Mutating a helical minibinder against a response regulatory domain

The starting design is a 92-residue minibinder that lays helix 2, helix 4 and the loop before helix 4 against its target, a response regulatory domain-containing protein from the Microgenomates group. All structures and binding outcomes described here are computed, not measured.

Target sequence: MTPRNSPSILIIEDDDQLQGLYQDLFTQVGYVVTLADSAQSGLQSARDTHPDFIILDIMLPGGQNGFDVLEQLKRDPQLKSIPVLVITNLDHQRDIALTIGAVDCLVKTDITPTDIMAKIKSYLPISSPTPSSG

Starting design: SPDEALLAEANPKTPEEASKLIQRMGVAFAANLMTLNNVEGLSYEEKRRIIEMRRRFLERIQRLVRGGEFADMLGFFERRLKQLLEELAAAQ

Modelled complex:
Amino acid sequence: MTPRNSPSILIIEDDDQLQGLYQDLFTQVGYVVTLADSAQSGLQSARDTHPDFIILDIMLPGGQNGFDVLEQLKRDPQLKSIPVLVITNLDHQRDIALTIGAVDCLVKTDITPTDIMAKIKSYLPISSPTPSSG
Amino acid sequence: SPDEALLAEANPKTPEEASKLIQRMGVAFAANLMTLNNVEGLSYEEKRRIIEMRRRFLERIQRLVRGGEFADMLGFFERRLKQLLEELAAAQ
């Protein structure tokens, strides 16, 4: 049995540098992280792992469409309850993502990784030991 | 409603007009696509007509705005409209 009280996050992001950054950031705080780099692998990972939270970069390459991923997540009775935070480069995509069912949408140019972490902690609190390890 | 009239009748002439219309209508368009098949009191034919009106609106927009920042949103709308028709036909 994996740790029962360790919240799990699926990150759907094709950029290797961002994936590594998110994995390091969230794992250090105590989250269990799953990475997917495509629409298909993201949807399959959601079905396989049933994460507590999904971070979805709407800008997926190669004809893949992050809005389709978001819609499919929200249409699936087994997955629709999983909160999805959408990340985008484009302001006009925010309200569309919220309308499809994202719990929030952040525009990359307006935020830092620390802002993303704070947002995730508000939806998915984590019980960590007091910082004391050196 | 005013949004239904725009969907039926709007005929933008420039990319700027089409982009403005997408920005104005995009949220309402998306909301309709997410809820349409669950609307009580609409017949199959009424739902089909609503979907076709939106498809024609989307075609008018796409003639003027093909790529760039709206490509993913327009592609999603197009695929979702196709899915709605398939779902509607399957439920008949």

On binder helix 2, V27 rests against target D95, A30 against target I96 and T99, and M34 against target E71 and I100. The binder's loop residues E69 and F70 meet target H92. On helix 4, D72 lies by target N65 and F67, M73 touches target I96, and F76 sits among target F67, D68, E71 and I100. Further along, binder R79, R80 and E87 form salt bridges with target D68, E71 and R75, respectively. Each mutant is made from, and compared with, the best design so far, called the current lead.

The first mutant combines E69N and D72F, and is predicted to be strongly deleterious. In the starting design, binder E69 touches target L90 and H92 and has a backbone hydrogen bond with H92, while binder D72 has one with target N65 and leans on F67. The mutant cannot be placed reliably on the target. A bulky ring may crowd position 72, or the shorter asparagine may support the loop less well, but the two effects cannot be separated.

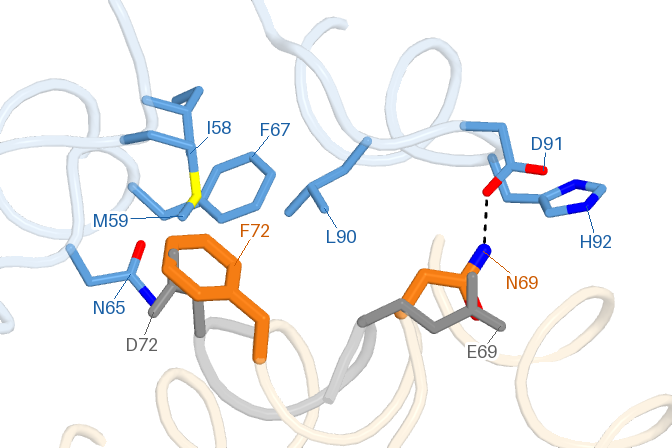
Binder E69N and D72F near target N65, F67, L90 and H92, with old side chains in gray, new ones in orange and target residues in blue. Only one of the repeated predictions is pictured each time, with dashes for its possible hydrogen bonds; only those that persist from model to model count as bonds in the text.

With V27L, computed binding goes down sharply. The binder's valine on helix 2 rests against target D95, and with leucine the model finds no dependable arrangement of the complex. Both side chains are hydrophobic, so the likely problem is the greater length or different branching of leucine.

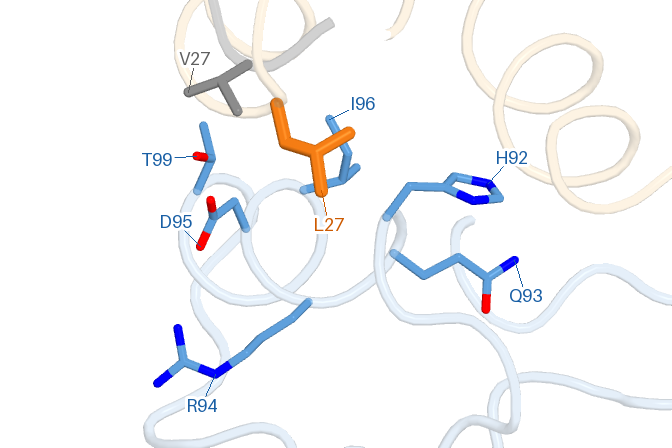
V27L, overlaid on the earlier design's pose, near target D95, I96 and T99.

The pair A71K and G75T is predicted to be beneficial. Both lie on binder helix 4. Position 71 makes no lasting contact with the target as alanine or lysine, and position 75 only grazes target N65 as glycine or threonine. The contacts do not explain the gain. Replacing a flexible glycine might steady the helix, but neither mutation is tested alone. Both are carried forward in the current lead.

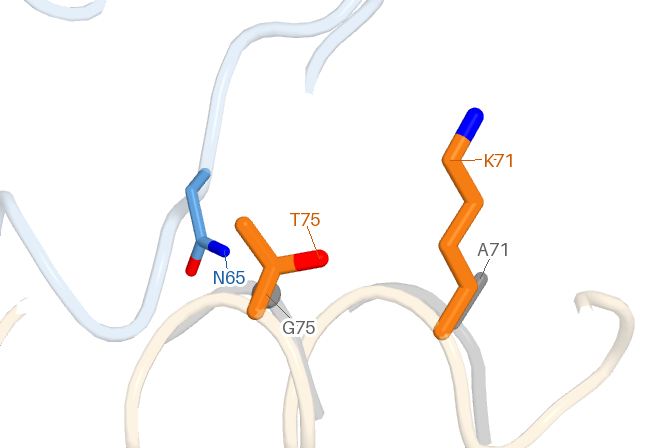
Binder A71K and G75T, shown with target N65.

V27E is expected to reduce affinity greatly, and the complex no longer has a trustworthy pose. Glutamate would bring a negative charge to where the binder's valine touches the acidic target D95. Since uncharged leucine also fares badly, repulsion is probably only part of the story: the position seems to need a compact side chain.

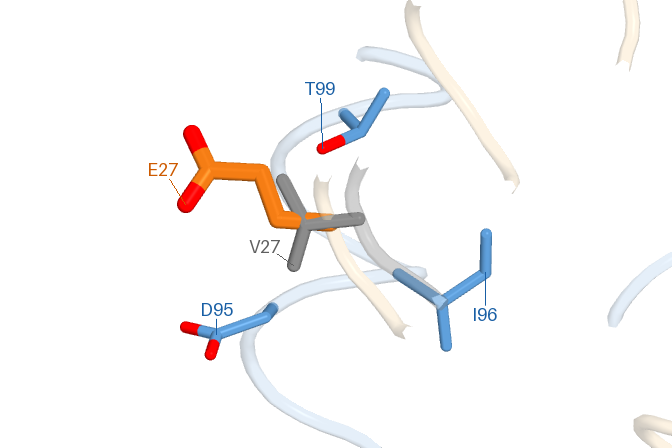
V27E beside target D95, I96 and T99.

R80E is predicted to diminish binding severely. The arginine on binder helix 4 lies against target E71 and forms a salt bridge with it, although the positive target R75 is also near. With glutamate, the binder's placement becomes uncertain. Reversing the charge would turn attraction to E71 into repulsion, and any attraction to R75 apparently cannot compensate.

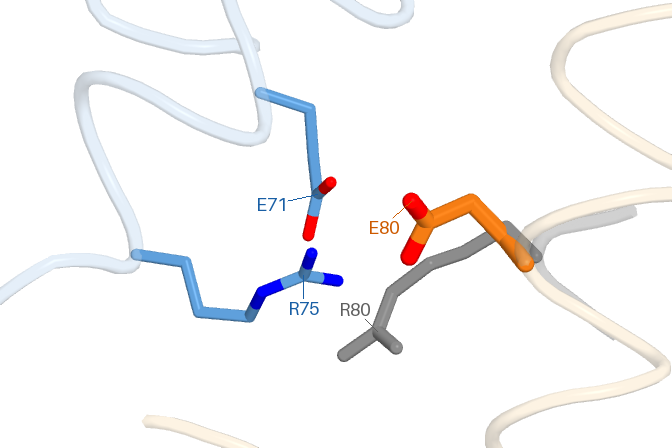
R80E, superimposed on the earlier design's pose, with target E71 and R75.

Computed binding also falls steeply with F70I. The phenylalanine in the binder's loop lies against target H92, whereas the isoleucine mutant yields no credible docked structure. A flat aromatic ring can cover a histidine in a way that a branched aliphatic group cannot, which suggests that hydrophobicity alone is insufficient here.

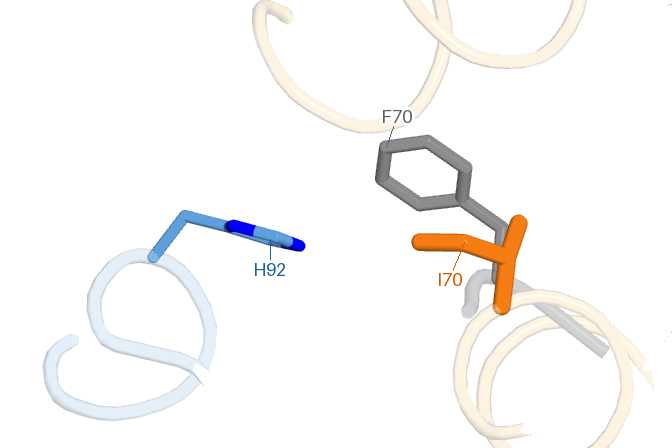
F70I next to target H92.

R54M is predicted to boost binding substantially, and joins the current lead. The position is on binder helix 3, and neither arginine nor methionine keeps contact with the target. The changes appear elsewhere. Binder V27 gains contact with target I96, L33 comes against target E71, and N37 hydrogen bonds to E71. Meanwhile, binder A30 loses target I96, M34 loses E71, and E69 loses L90. The effect seems indirect, perhaps because methionine alters the packing of the binder's own helices and shifts how helix 2 meets the target.

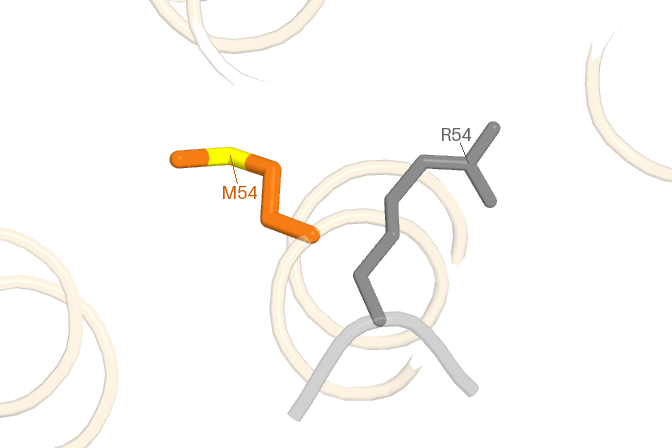
R54M on the binder, with no target residue close enough to be drawn.

The R80F mutant is predicted to be highly deleterious. Phenylalanine offers ample surface for packing but cannot replace the binder arginine's salt bridge to target E71, and no reliable complex emerges. Taken with the glutamate result, this suggests that removing the positive charge is costly even without adding a negative one.

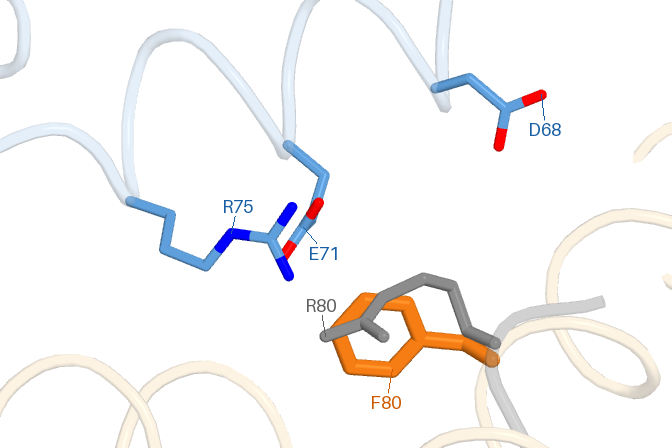
R80F with target D68, E71 and R75.

Q23N is predicted to be neutral. In the current lead, this glutamine on binder helix 2 touches target H92, while the shorter asparagine instead hydrogen bonds to target D95. One contact seems to be traded for another of similar worth, and the lead keeps Q23.

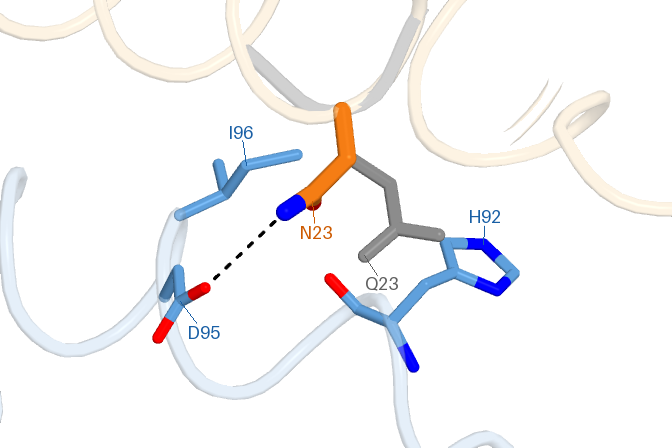
Q23N near target H92, D95 and I96.

N37G leaves computed binding essentially unchanged. The asparagine on binder helix 2 hydrogen bonds to target E71 and rests on R75, whereas glycine loses the bond and only brushes R75. New contacts may offset the loss: binder M34 reaches target K74, N38 hydrogen bonds to target K80, and D72 touches target I58. The N37 hydrogen bond thus looks dispensable, though the mutation is not kept.

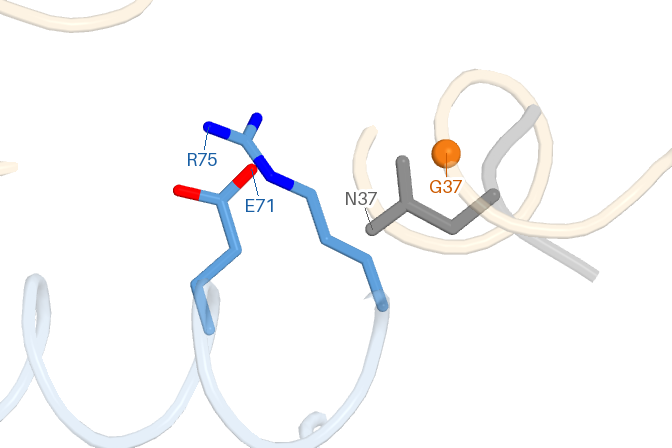
N37G beside target E71 and R75.

L33H is expected to reduce affinity by a wide margin. Histidine at this position on binder helix 2 touches target E71 just as leucine does, so the contacts alone do not account for the drop. A rigid, polar ring may be a poor substitute for an aliphatic side chain.

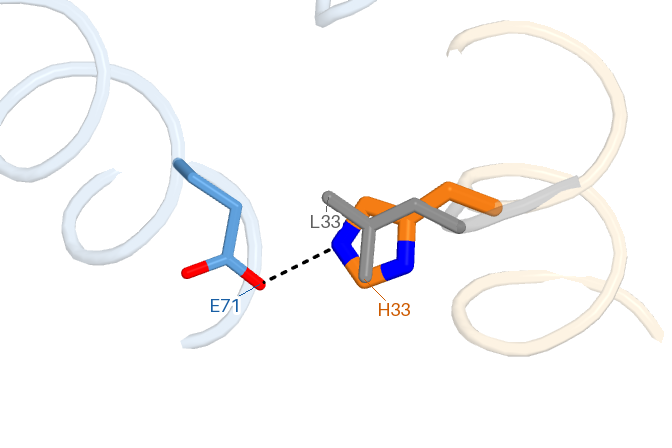
L33H alongside target E71.

With L33F, computed binding goes down as well, though less steeply. Phenylalanine keeps the contact with target E71, but binder N37 loses touch with target R75, and binder R80 no longer nestles against E71, while gaining a salt bridge to target D68. Both rings at position 33 do worse than leucine, which points to shape, and the polarity of histidine may add a further cost.

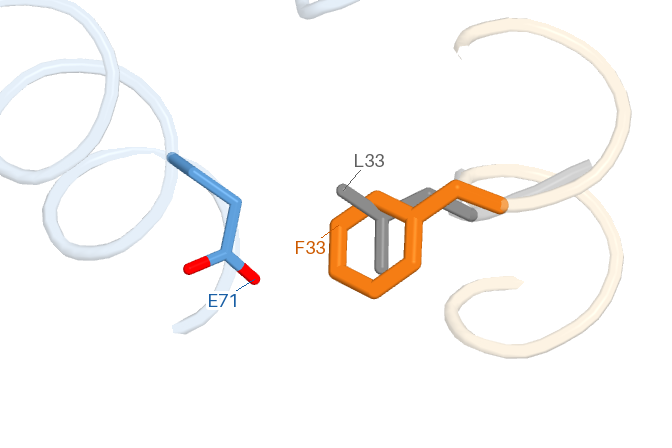
L33F alongside target E71.

D72A is predicted to enhance affinity and is adopted into the current lead. Alanine on binder helix 4 retains both the backbone hydrogen bond with target N65 and the contact with target F67, so neither needs the aspartate's acid group. Nearby, binder E69 gains a hydrogen bond to target H92 and a backbone hydrogen bond with Q93. Removing a charge beside the hydrophobic F67 may help, as may leaving the loop room to settle. The earlier D72F also removes that charge, but it is much bulkier and comes paired with E69N.

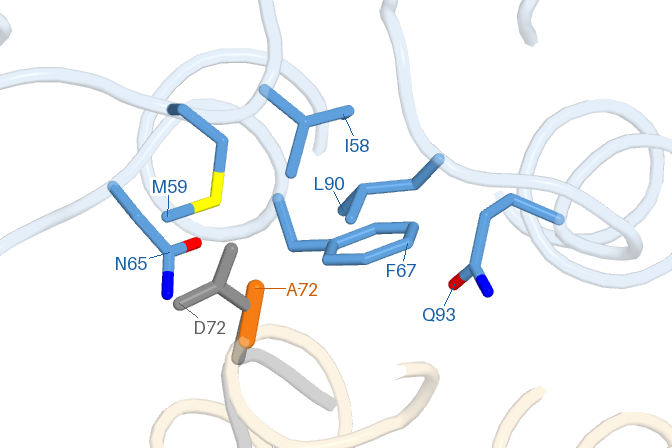
D72A near target I58, M59, N65, F67, L90 and Q93.

R80K makes no appreciable difference to computed binding, so the lead keeps arginine. The binder's lysine reproduces the packing and salt bridge with target E71, and likewise sits near the positive target R75. Set against glutamate and phenylalanine, it suggests that a long, positively charged side chain is what matters here.

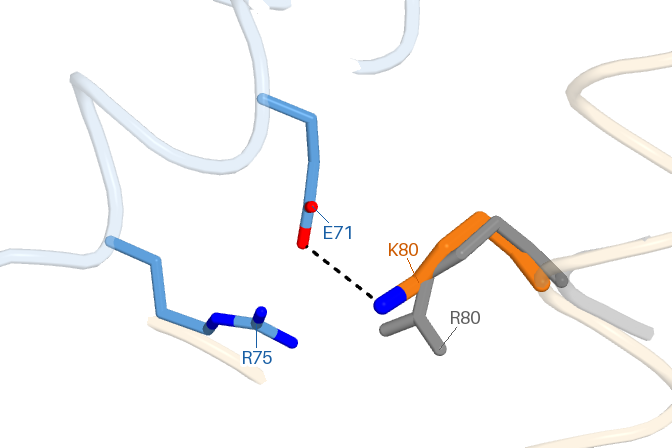
R80K with target E71 and R75.

F76Y is predicted to be neutral and is not carried forward. Tyrosine on binder helix 4 preserves the ring's contacts with target F67, D68, E71 and I100 and adds a hydrogen bond to E71. That bond may only repay the cost of taking polar groups out of water.

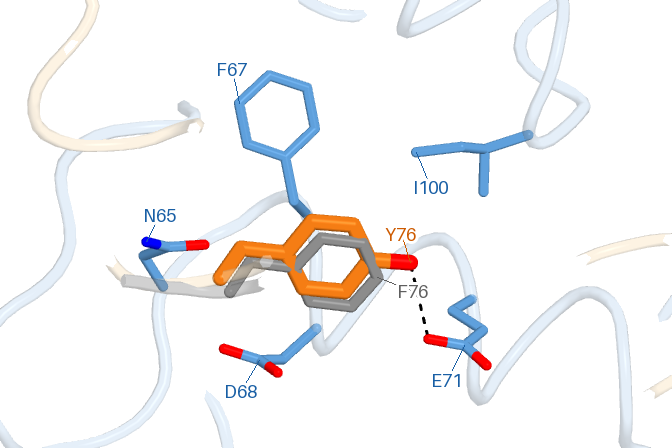
F76Y among target N65, F67, D68, E71 and I100.

A30Q is predicted to diminish binding markedly. The alanine on binder helix 2 touches target T99, and glutamine reaches further, to I96 and I100 as well. However, binder L33 loses contact with target E71 and M34 with target I100. The longer, polar side chain probably intrudes on a hydrophobic patch and displaces its neighbors, so a wider reach does not mean a better fit.

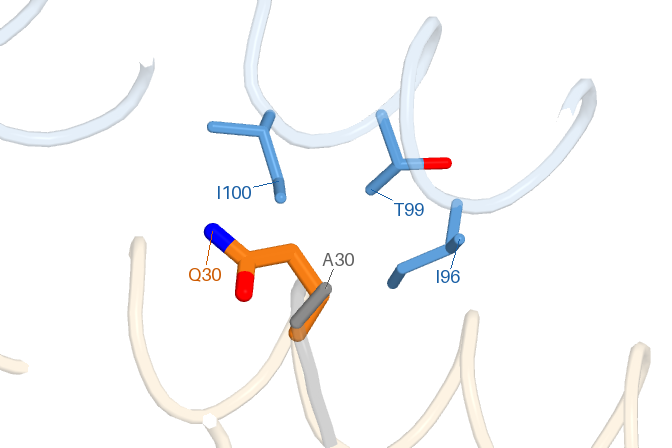
A30Q against target I96, T99 and I100.

The best design overall carries R54M, A71K, D72A and G75T. Its computed binding is far better than that of the starting design, and its interface is modelled with confidence.

Final design: SPDEALLAEANPKTPEEASKLIQRMGVAFAANLMTLNNVEGLSYEEKRRIIEMMRRFLERIQRLVRGGEFKAMLTFFERRLKQLLEELAAAQ

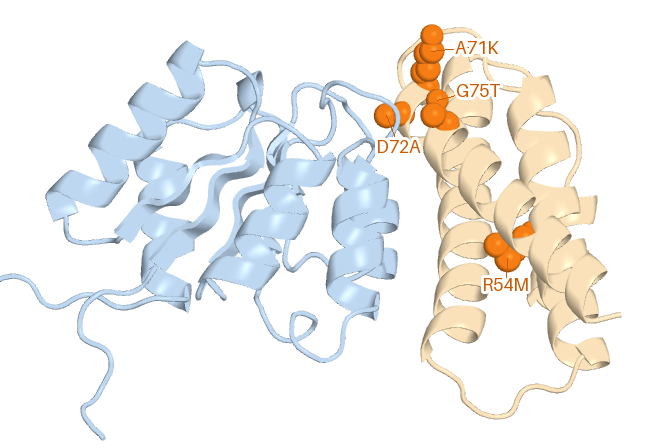
The whole final complex, with the target in pale blue, the binder in pale orange and side chains that differ from the start as orange spheres.

The predictions favor a binder that covers the target's hydrophobic F67, I96 and I100 with closely fitting side chains. On binder helix 2, that means compact V27 and A30 and aliphatic L33, alongside M34. On helix 4, it means a small, uncharged residue at 72 and phenylalanine or tyrosine at 76, alongside M73. The binder's loop meets target H92 with aromatic F70 and hydrogen-bonding E69. The target's acidic D68 and E71 pair with binder R79 and with arginine or lysine at 80. Binder M34, M73 and R79 are never varied, so their roles rest on contacts alone.

Binder positions 23 and 37 tolerate the substitutions tried, while methionine at 54 and the K71 and T75 pair are favored despite little or no direct contact. The changes to avoid in the binder are longer side chains at 27 or 30, rings at 33, loss of the ring at 70, and loss of the positive charge at 80.